Student: The target is a metalloendopeptidase from Ancylostoma: MFRCKSSIGRLPSGNQLQLEASREGTCVIKRIVIHELMHIIGIGHEHSRQDRDKYVKIHWENIEEGRRDYFEKDYNADTYGIPYNFYSIMHFAKNTFAKDNAITIETIEKKYQDIIGKQELPTKDDYRKICLMYGCEKCAAENMEK

The starting design is a 72-residue minibinder: QPYKISKERMEKIIKKLIKALKEMEEEDDDDDDDEEAIEFLKQMLELLKEIAKKNGINLDHYEASIEALLNQ

Computed backbone of the complex, before any changes:
């Protein structure tokens, strides 16, 4: 599992050192591990919500060839009444799958532009969505509020 | 309607979660971000035990590993 490539940890941007620290071994980076677990559990990307157009604009022209499917809405996903979460560990960054150094996801409120896709930890609402999906009793417990 | 998870999918999640917890706990214990991630994964493990019970999924094969990770 920890046989990891360092290719992502050497980005030319100013985030290079932070990404390398959090991606020491591509398989071990805590954000990626949690993100993958969320997918296996059944949680999709936040920007694929049906209401995403109220919050973000997708720049389709800037997306790498063959990657557009990652930006399509998931019409079968339930939001469970949880508001759009710019801090979700399931949200793409502004330049995910971008051609060159372009932007693929622009937030309508500019204050979120450099927030999306940078979280290392799940939020309370990420956890709450899982709990609601499976109808767990912990949804009513105080631990759900973290 | 709550999602009904198969035994195979539950076991895949449990294996990945146990492995992730073991690897994170072997890192430097003073990292605040790691501690919060570990706590989240432990909460997930507790949640998955509840889901397994509701779905009649037997996790006995993993019980020793689960108990060790949750009782630290």
């Amino acid at each position: 599992m920890f046989r990891c490539k360092s290719s992502i940890g050497r980005l030319p941007s100013g985030n290079q050192l932070q990404l390398e620290a959090s991606r020491e071994g591509t398989c071990v980076i805590k954000r990626i591990v949690i993100h993958e677990l969320m997918h296996i559990i059944g949680i999709g990307h936040e920007h694929s919500r049906q209401d995403r157009d109220k919050y973000v604009k997708i720049h389709w022209e800037n997306i790498e060839e063959g990657r557009r499917d990652y930006f399509e809405k998931d019409y079968n996903a339930d939001t469970y009444g949880i508001p759009y979460n710019f801090y979700s560990i399931m949200h793409f960054a502004k330049n995910t799958f971008a051609k060159d150094n372009a932007i693929t996801i622009e937030t309508i409120e500019k204050k979120y532009q450099d927030i999306i896709g940078k979280q290392e930890l799940p939020t309370k609402d990420d956890y709450r969505k899982i709990c609601l999906m499976y109808g767990c009793e912990k949804c009513a417990a105080e631990n759900m509020e973290k | 309607q709550p999602y009904k998870i198969s035994k195979e999918r539950m076991e895949k999640i449990i294996k990945k979660l146990i492995k992730a917890l073991k690897e994170m706990e072997e890192e430097d214990d003073d990292d605040d971000d790691d501690e919060e991630a570990i706590e989240f994964l432990k909460q997930m493990l507790e949640l998955l035990k509840e889901i397994a019970k509701k779905n009649g999924i037997n996790l006995d094969h993993y019980e020793a590993s689960i108990e060790a990770l949750l009782n630290q």

How does it sit on the target?

Tutor: Every structure and every gain, loss or neutral effect here is a computational estimate, not a measurement. The binder uses an opening loop and two helices. Loop residues P2, Y3 and I5 gather around target Y134. On the first helix, R9 hydrogen-bonds to the backbone of target I40, I13 rests against target I40 and I41, and K16 forms a salt bridge with target E36. The second helix lays F40, M44, L47 and I51 along a hydrophobic surface that includes target I34, Y127, I130, Y134 and C136. At one end of that stretch, binder D34 pairs with target K30. At the other, binder K54 hydrogen-bonds to the backbone of target G135.

Student: The first trial changes the binder by Q1→N + L17→I + D33→N + E50→R. What happens?

Tutor: The modelled interaction gets weaker. Binder E50 lies against target C136 and hydrogen-bonds to the backbone of target E137. Arginine removes a pairing of like charges but gives up that bond. Binder Y3 also loses its backbone bond to target M133, and these losses may outweigh the closer fit of I17 against target L37. The start remains the working design.

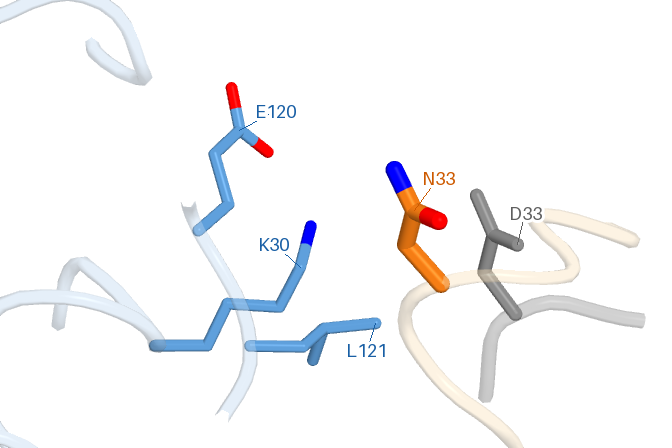
Binder swap D33→N is shown beside target K30, E120 and L121, with the old side chain gray, the new one orange and target residues blue. Throughout, dashed lines are the polar contacts of just the one model drawn; the text goes by what most predictions agree on, which may be fewer bonds.

Student: What about R9→E + L47→F?

Tutor: That is a predicted loss. The binder has no reliable placement, so its new contacts are unknown. Glutamate cannot donate the hydrogen bond that R9 gives target I40, and phenylalanine may crowd the space by target Y127, I130 and C136.

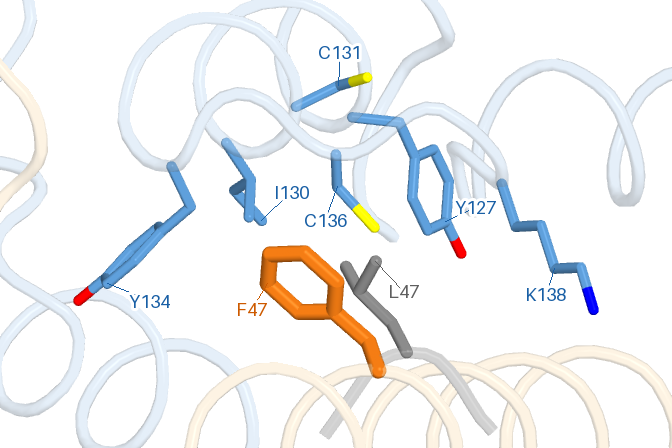
Binder swap L47→F is shown with target Y127, I130, C131 and C136.

Student: And F40→Y + L47→Y?

Tutor: It is predicted to be harmful, again with no dependable pose. Binder F40 normally nestles among target I34, P122 and Y127. Both swaps add bulk and a hydroxyl to largely nonpolar contacts, so either could be responsible.

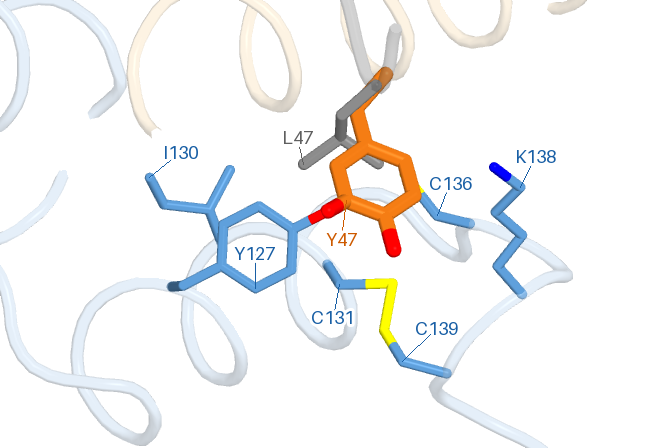
Binder swap L47→Y is shown with target Y127, I130, C131 and C136.

Student: How does M10→L + Q43→M fare?

Tutor: It brings a predicted gain, and both swaps enter the working design. Binder M43 keeps glutamine's contact with target Y127 and adds target M144, plausibly because a flexible, nonpolar chain suits those neighbours. Position 10 has no steady target contact before or after, though it could act through the binder's fold.

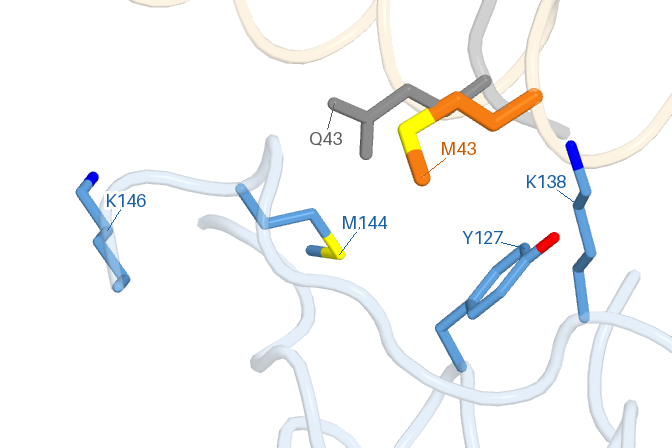
Binder swap Q43→M is shown with target Y127 and M144.

Student: What does R9→N + E50→A do?

Tutor: The modelled interaction gets much weaker, leaving the binder's position uncertain. Both original residues hydrogen-bond to the target backbone, at I40 and E137. Asparagine may be too short to replace arginine, and alanine's side chain cannot make such a bond.

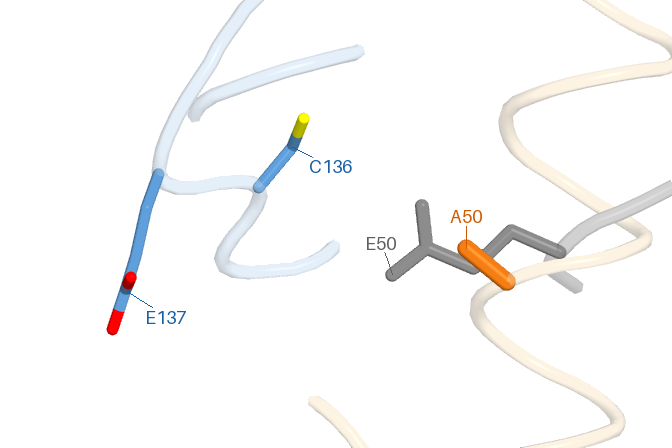
Binder swap E50→A is shown with target C136 and E137.

Student: Next is L17→D + E36→D + M43→Q + E50→R.

Tutor: This is a large predicted loss, without a trustworthy pose. Aspartate at 17 would put a charge beside hydrophobic target L37, which is probably costly. The trial also undoes the methionine at 43, shortens binder E36 beside target L121 and repeats E50→R, so no single cause stands out.

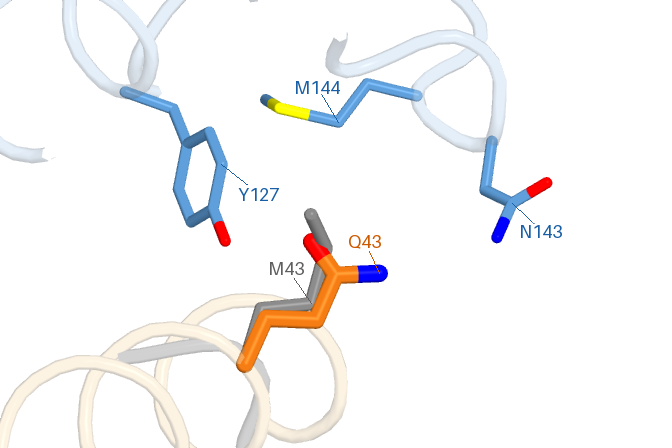
Binder swap M43→Q is laid onto the earlier design's pose, beside target Y127, N143 and M144.

Student: What comes of E27→R + F40→M?

Tutor: It is predicted to diminish binding. Binder R27 finds target V28, and M40 meets target L121 and makes a backbone hydrogen bond with target Y127. However, the phenyl ring's contacts with target I34 and P122 disappear. A slender methionine may fill that space less well.

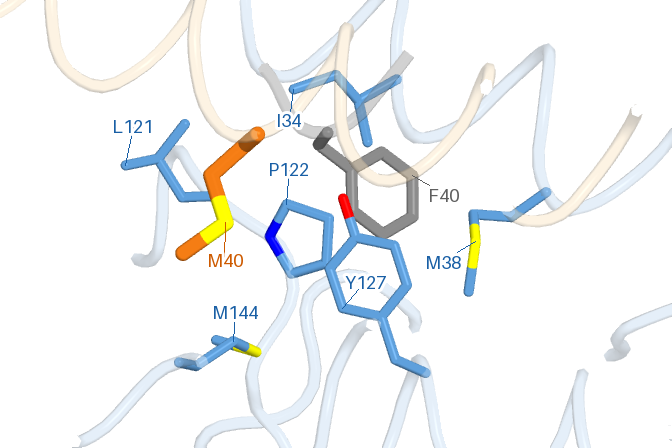
Binder swap F40→M is shown with target I34, L121, P122, Y127 and M144.

Student: And D34→N + E36→G?

Tutor: The pair is predicted to be harmless but brings no gain, so the working design stays. Binder N34 still leans on target K30 without the salt bridge, while G36 only grazes target L121. Apparently neither acidic side chain is essential here.

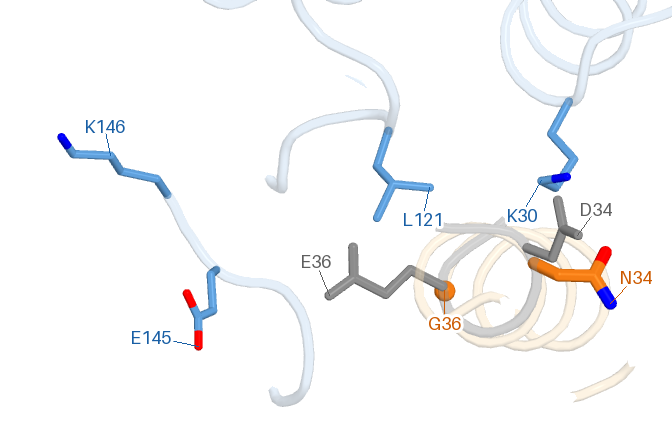
Binder swaps D34→N + E36→G are shown with target K30 and L121.

Student: What about P2→W + E23→W + E27→W + F40→V?

Tutor: The modelled interaction gets weaker, and the binder shifts. W2 keeps proline's partners, and W23 and W27 reach target T26. But V40 loses target I34 and Y127, binder M44 leaves target I130, and binder L47 leaves target Y127. New contacts at the edge seem not to repay a disturbed centre.

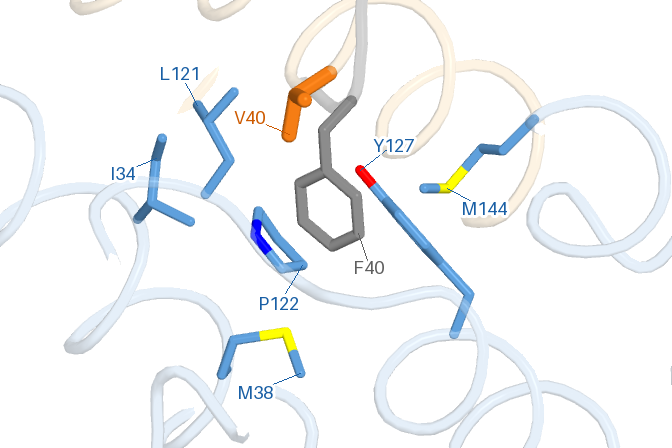
Binder swap F40→V is shown with target I34, L121, P122 and Y127.

Student: How does I13→A + K54→R turn out?

Tutor: It is predicted to boost binding, and both swaps join the working design. R54 hydrogen-bonds to the backbone of target Y134 as well as G135, as arginine's branched tip allows. A13 keeps target I40 but lets go of I41. Meanwhile binder R9 and K12 settle against target I40, and R9 adds a bond to the backbone of target H39. Alanine may let the helix sit closer, though the two swaps' effects cannot be separated.

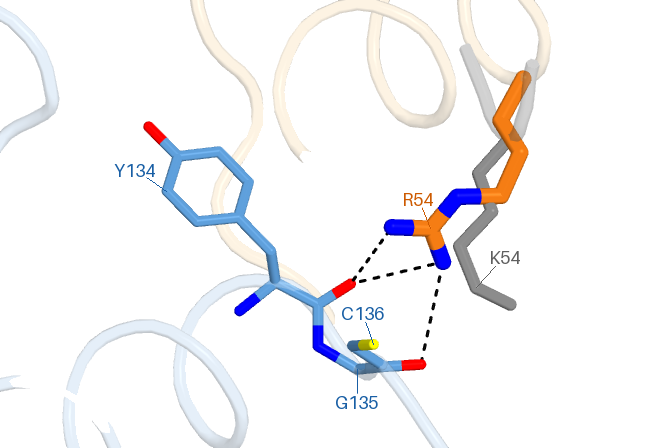
Binder swap K54→R is shown with target Y134, G135 and C136.

Student: Then A13→Q + I51→R?

Tutor: That is predicted to be very harmful, and no clear placement emerges. Binder A13 faces target I40, and binder I51 faces target Y134. Longer, polar side chains probably fit poorly into these nonpolar contacts.

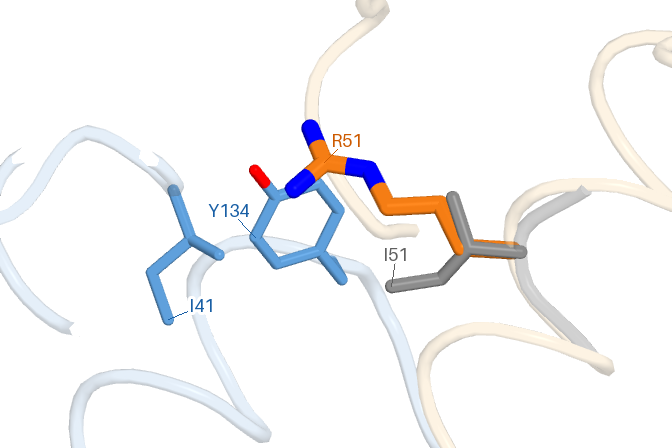
Binder swap I51→R is laid onto the earlier design's pose, beside target I41 and Y134.

Student: What happens with L47→I + R54→H?

Tutor: The result is a predicted loss. Position 47 trades target C136 for Y127 and C139. H54 makes no lasting contact, presumably being too short to replace arginine's bonds to the backbone of target Y134 and G135.

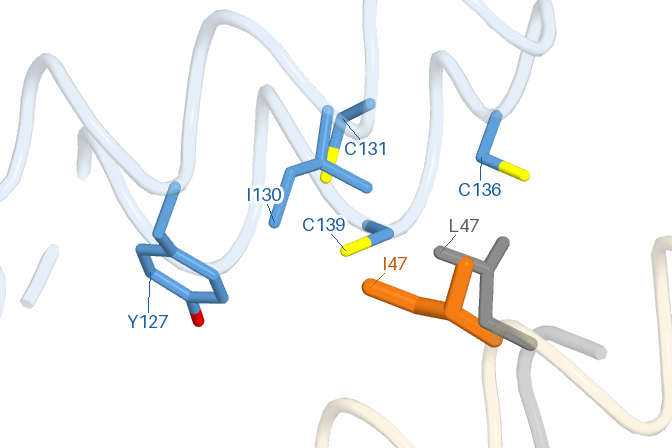
Binder swap L47→I is shown with target Y127, C136 and C139.

Student: And P2→R + A37→P?

Tutor: The modelled interaction gets weaker, which the contacts don't explain. R2 still meets target Y134, and P37 lies against target K30 and L121, where alanine made only light contact. Proline may strain the binder's second helix.

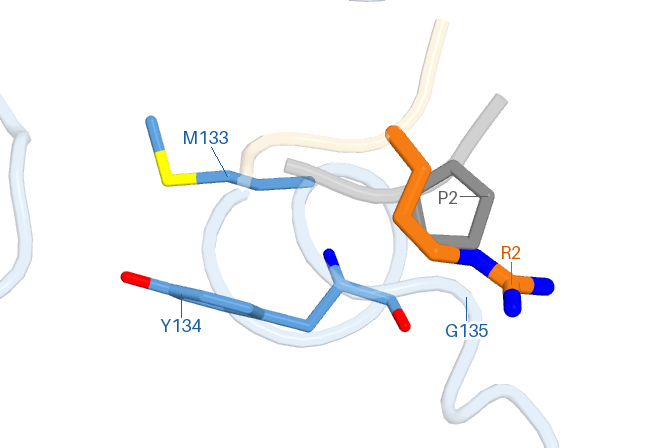
Binder swap P2→R is shown with target M133, Y134 and G135.

Student: Next is A20→G + D34→Y + L47→V + R54→Y.

Tutor: It is predicted to diminish binding sharply. Y34 exchanges the salt bridge with target K30 for contact with target T26, and Y54 loses arginine's backbone bonds. V47 still reaches target C136, while G20 may loosen the first helix. Since the salt bridge was dispensable earlier, its loss alone is an unlikely explanation.

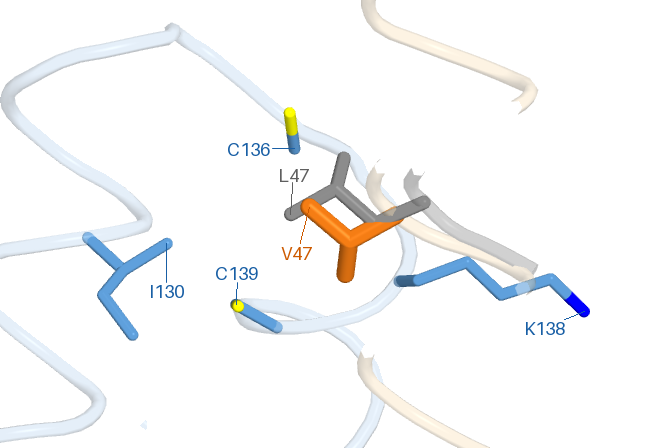
Binder swap L47→V is shown with target I130, C136 and C139.

Student: What does Y3→Q + I5→V + A20→L + I51→A do?

Tutor: It gives a large predicted loss, with a shifted pose. Q3 loses tyrosine's contacts with target G42, M133 and Y134, along with the backbone bond to M133. The smaller V5 and A51 still touch target Y134, and L20 meets target V33, but binder P2 comes away from Y134. The tyrosine ring may help hold the opening loop in place.

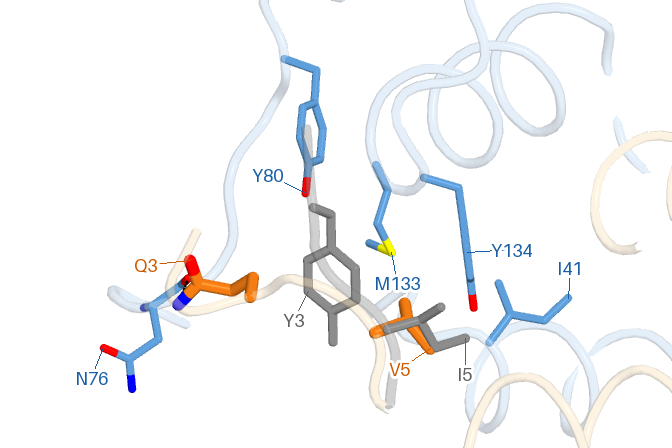
Binder swaps Y3→Q + I5→V are shown near target N76, Y80, M133 and Y134, with the old binder laid onto the new pose.

Student: How about A13→N + K16→R + A37→V + R54→M?

Tutor: The modelled interaction gets far weaker, and the new contacts cannot be read reliably. Methionine cannot reproduce R54's side-chain hydrogen bonds. Asparagine at 13, like glutamine before it, would put a polar group against target I40, which may add to the cost.

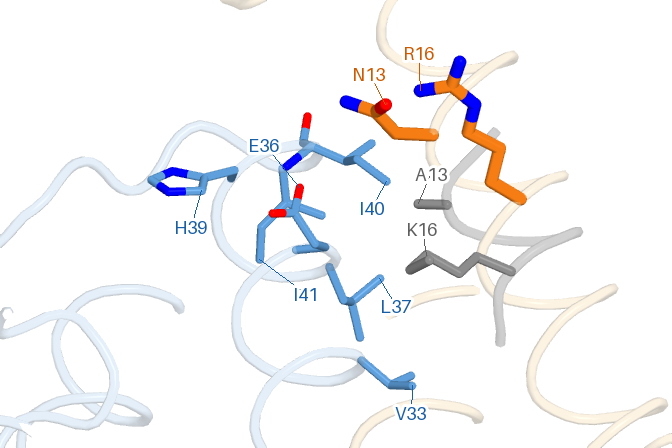
Binder swaps A13→N + K16→R are laid onto the earlier design's pose, beside target E36, L37, I40 and I41.

Student: And D34→E + A37→V + F40→Y + L47→I?

Tutor: This is predicted to be harmful. V37 and I47 pick up contacts, but E34 loses the salt bridge to target K30, Y40 leaves target I34, I47 leaves target C136, and binder R54 drops its bond to target Y134. Tyrosine at 40 does allow a defined pose here, hinting that L47→Y was the more disruptive swap in their earlier pairing.

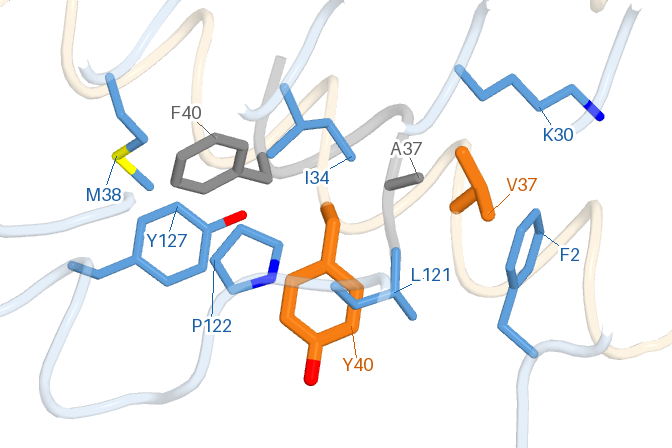
Binder swaps A37→V + F40→Y are shown with target K30, I34, L121, P122 and Y127.

Student: What comes of I5→F + E27→Q + L47→F + L48→T?

Tutor: A large loss is predicted. As in the other trials with a ring at 47, the binder finds no convincing placement, suggesting limited room by target C136. Extra bulk at 5, beside target Y134, and a polar threonine near target I41 could also contribute.

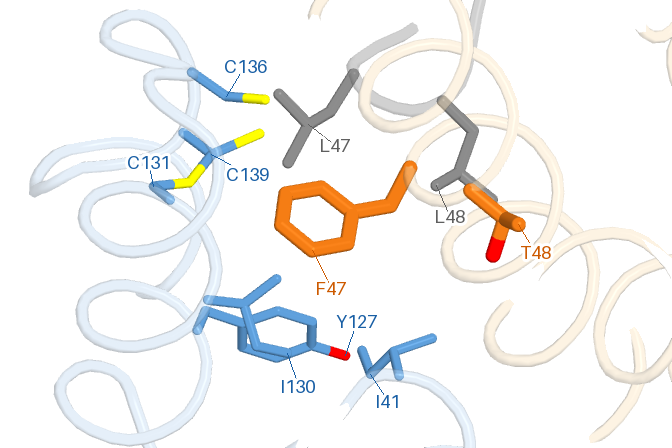
Binder swaps L47→F + L48→T are shown with target I41, Y127, I130 and C136.

Student: What about P2→Y + K16→M + D33→S + E36→G?

Tutor: The modelled interaction gets stronger, and all four swaps enter the working design. M16 keeps lysine's contacts with target E36 and I40 and adds target V33 and L37, a patch that should suit an uncharged chain. Y2 extends beyond target Y134 to M133 and G135. Binder S33 and G36 only brush the target, so positions 2 and 16 are the likelier contributors, though neither is tested alone.

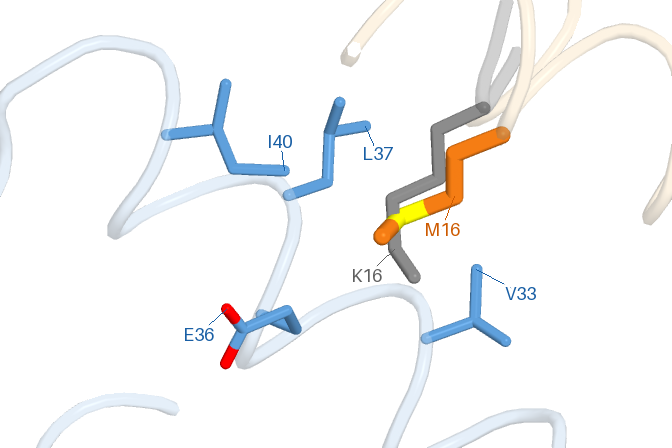
Binder swap K16→M is shown with target V33, E36, L37 and I40.

Student: Which design is best overall?

Tutor: That one, with a confidently modelled interface and a large predicted gain over the start. It carries P2→Y + M10→L + I13→A + K16→M + D33→S + E36→G + Q43→M + K54→R.

Its sequence is: QYYKISKERLEKAIKMLIKALKEMEEEDDDDDSDEGAIEFLKMMLELLKEIAKRNGINLDHYEASIEALLNQ

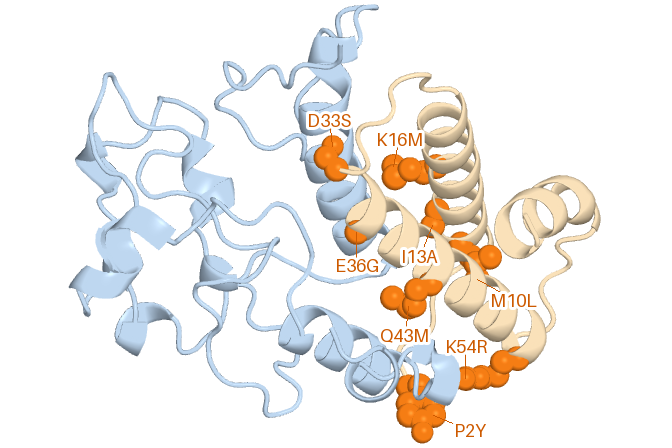
The whole final complex shows the target in pale blue and the binder in pale orange, with side chains that differ from the start as orange spheres.

Student: So what does this target want from a binder?

Tutor: Since swaps always come in groups, single-position preferences are inferences. The predictions favor a hydrophobic face on the second helix: F40 against target I34, P122 and Y127, M43 on target Y127, M44 against target L37, I41 and I130, L47 at target C136, and I51 at target Y134. On the first helix they favor a small residue at 13 and methionine at 16, near target I40. In the loop, they favor tyrosines at 2 and 3 and isoleucine at 5, around target Y134. Arginines at 9 and 54 supply long hydrogen-bond donors for the target's backbone, and E50 appears worth keeping.

They disfavor replacing F40 or L47, especially with a ring at 47, putting polar or charged groups at 13, 17 or 51, placing proline in the second helix, and giving up the backbone bonds made by binder Y3, R9 and R54.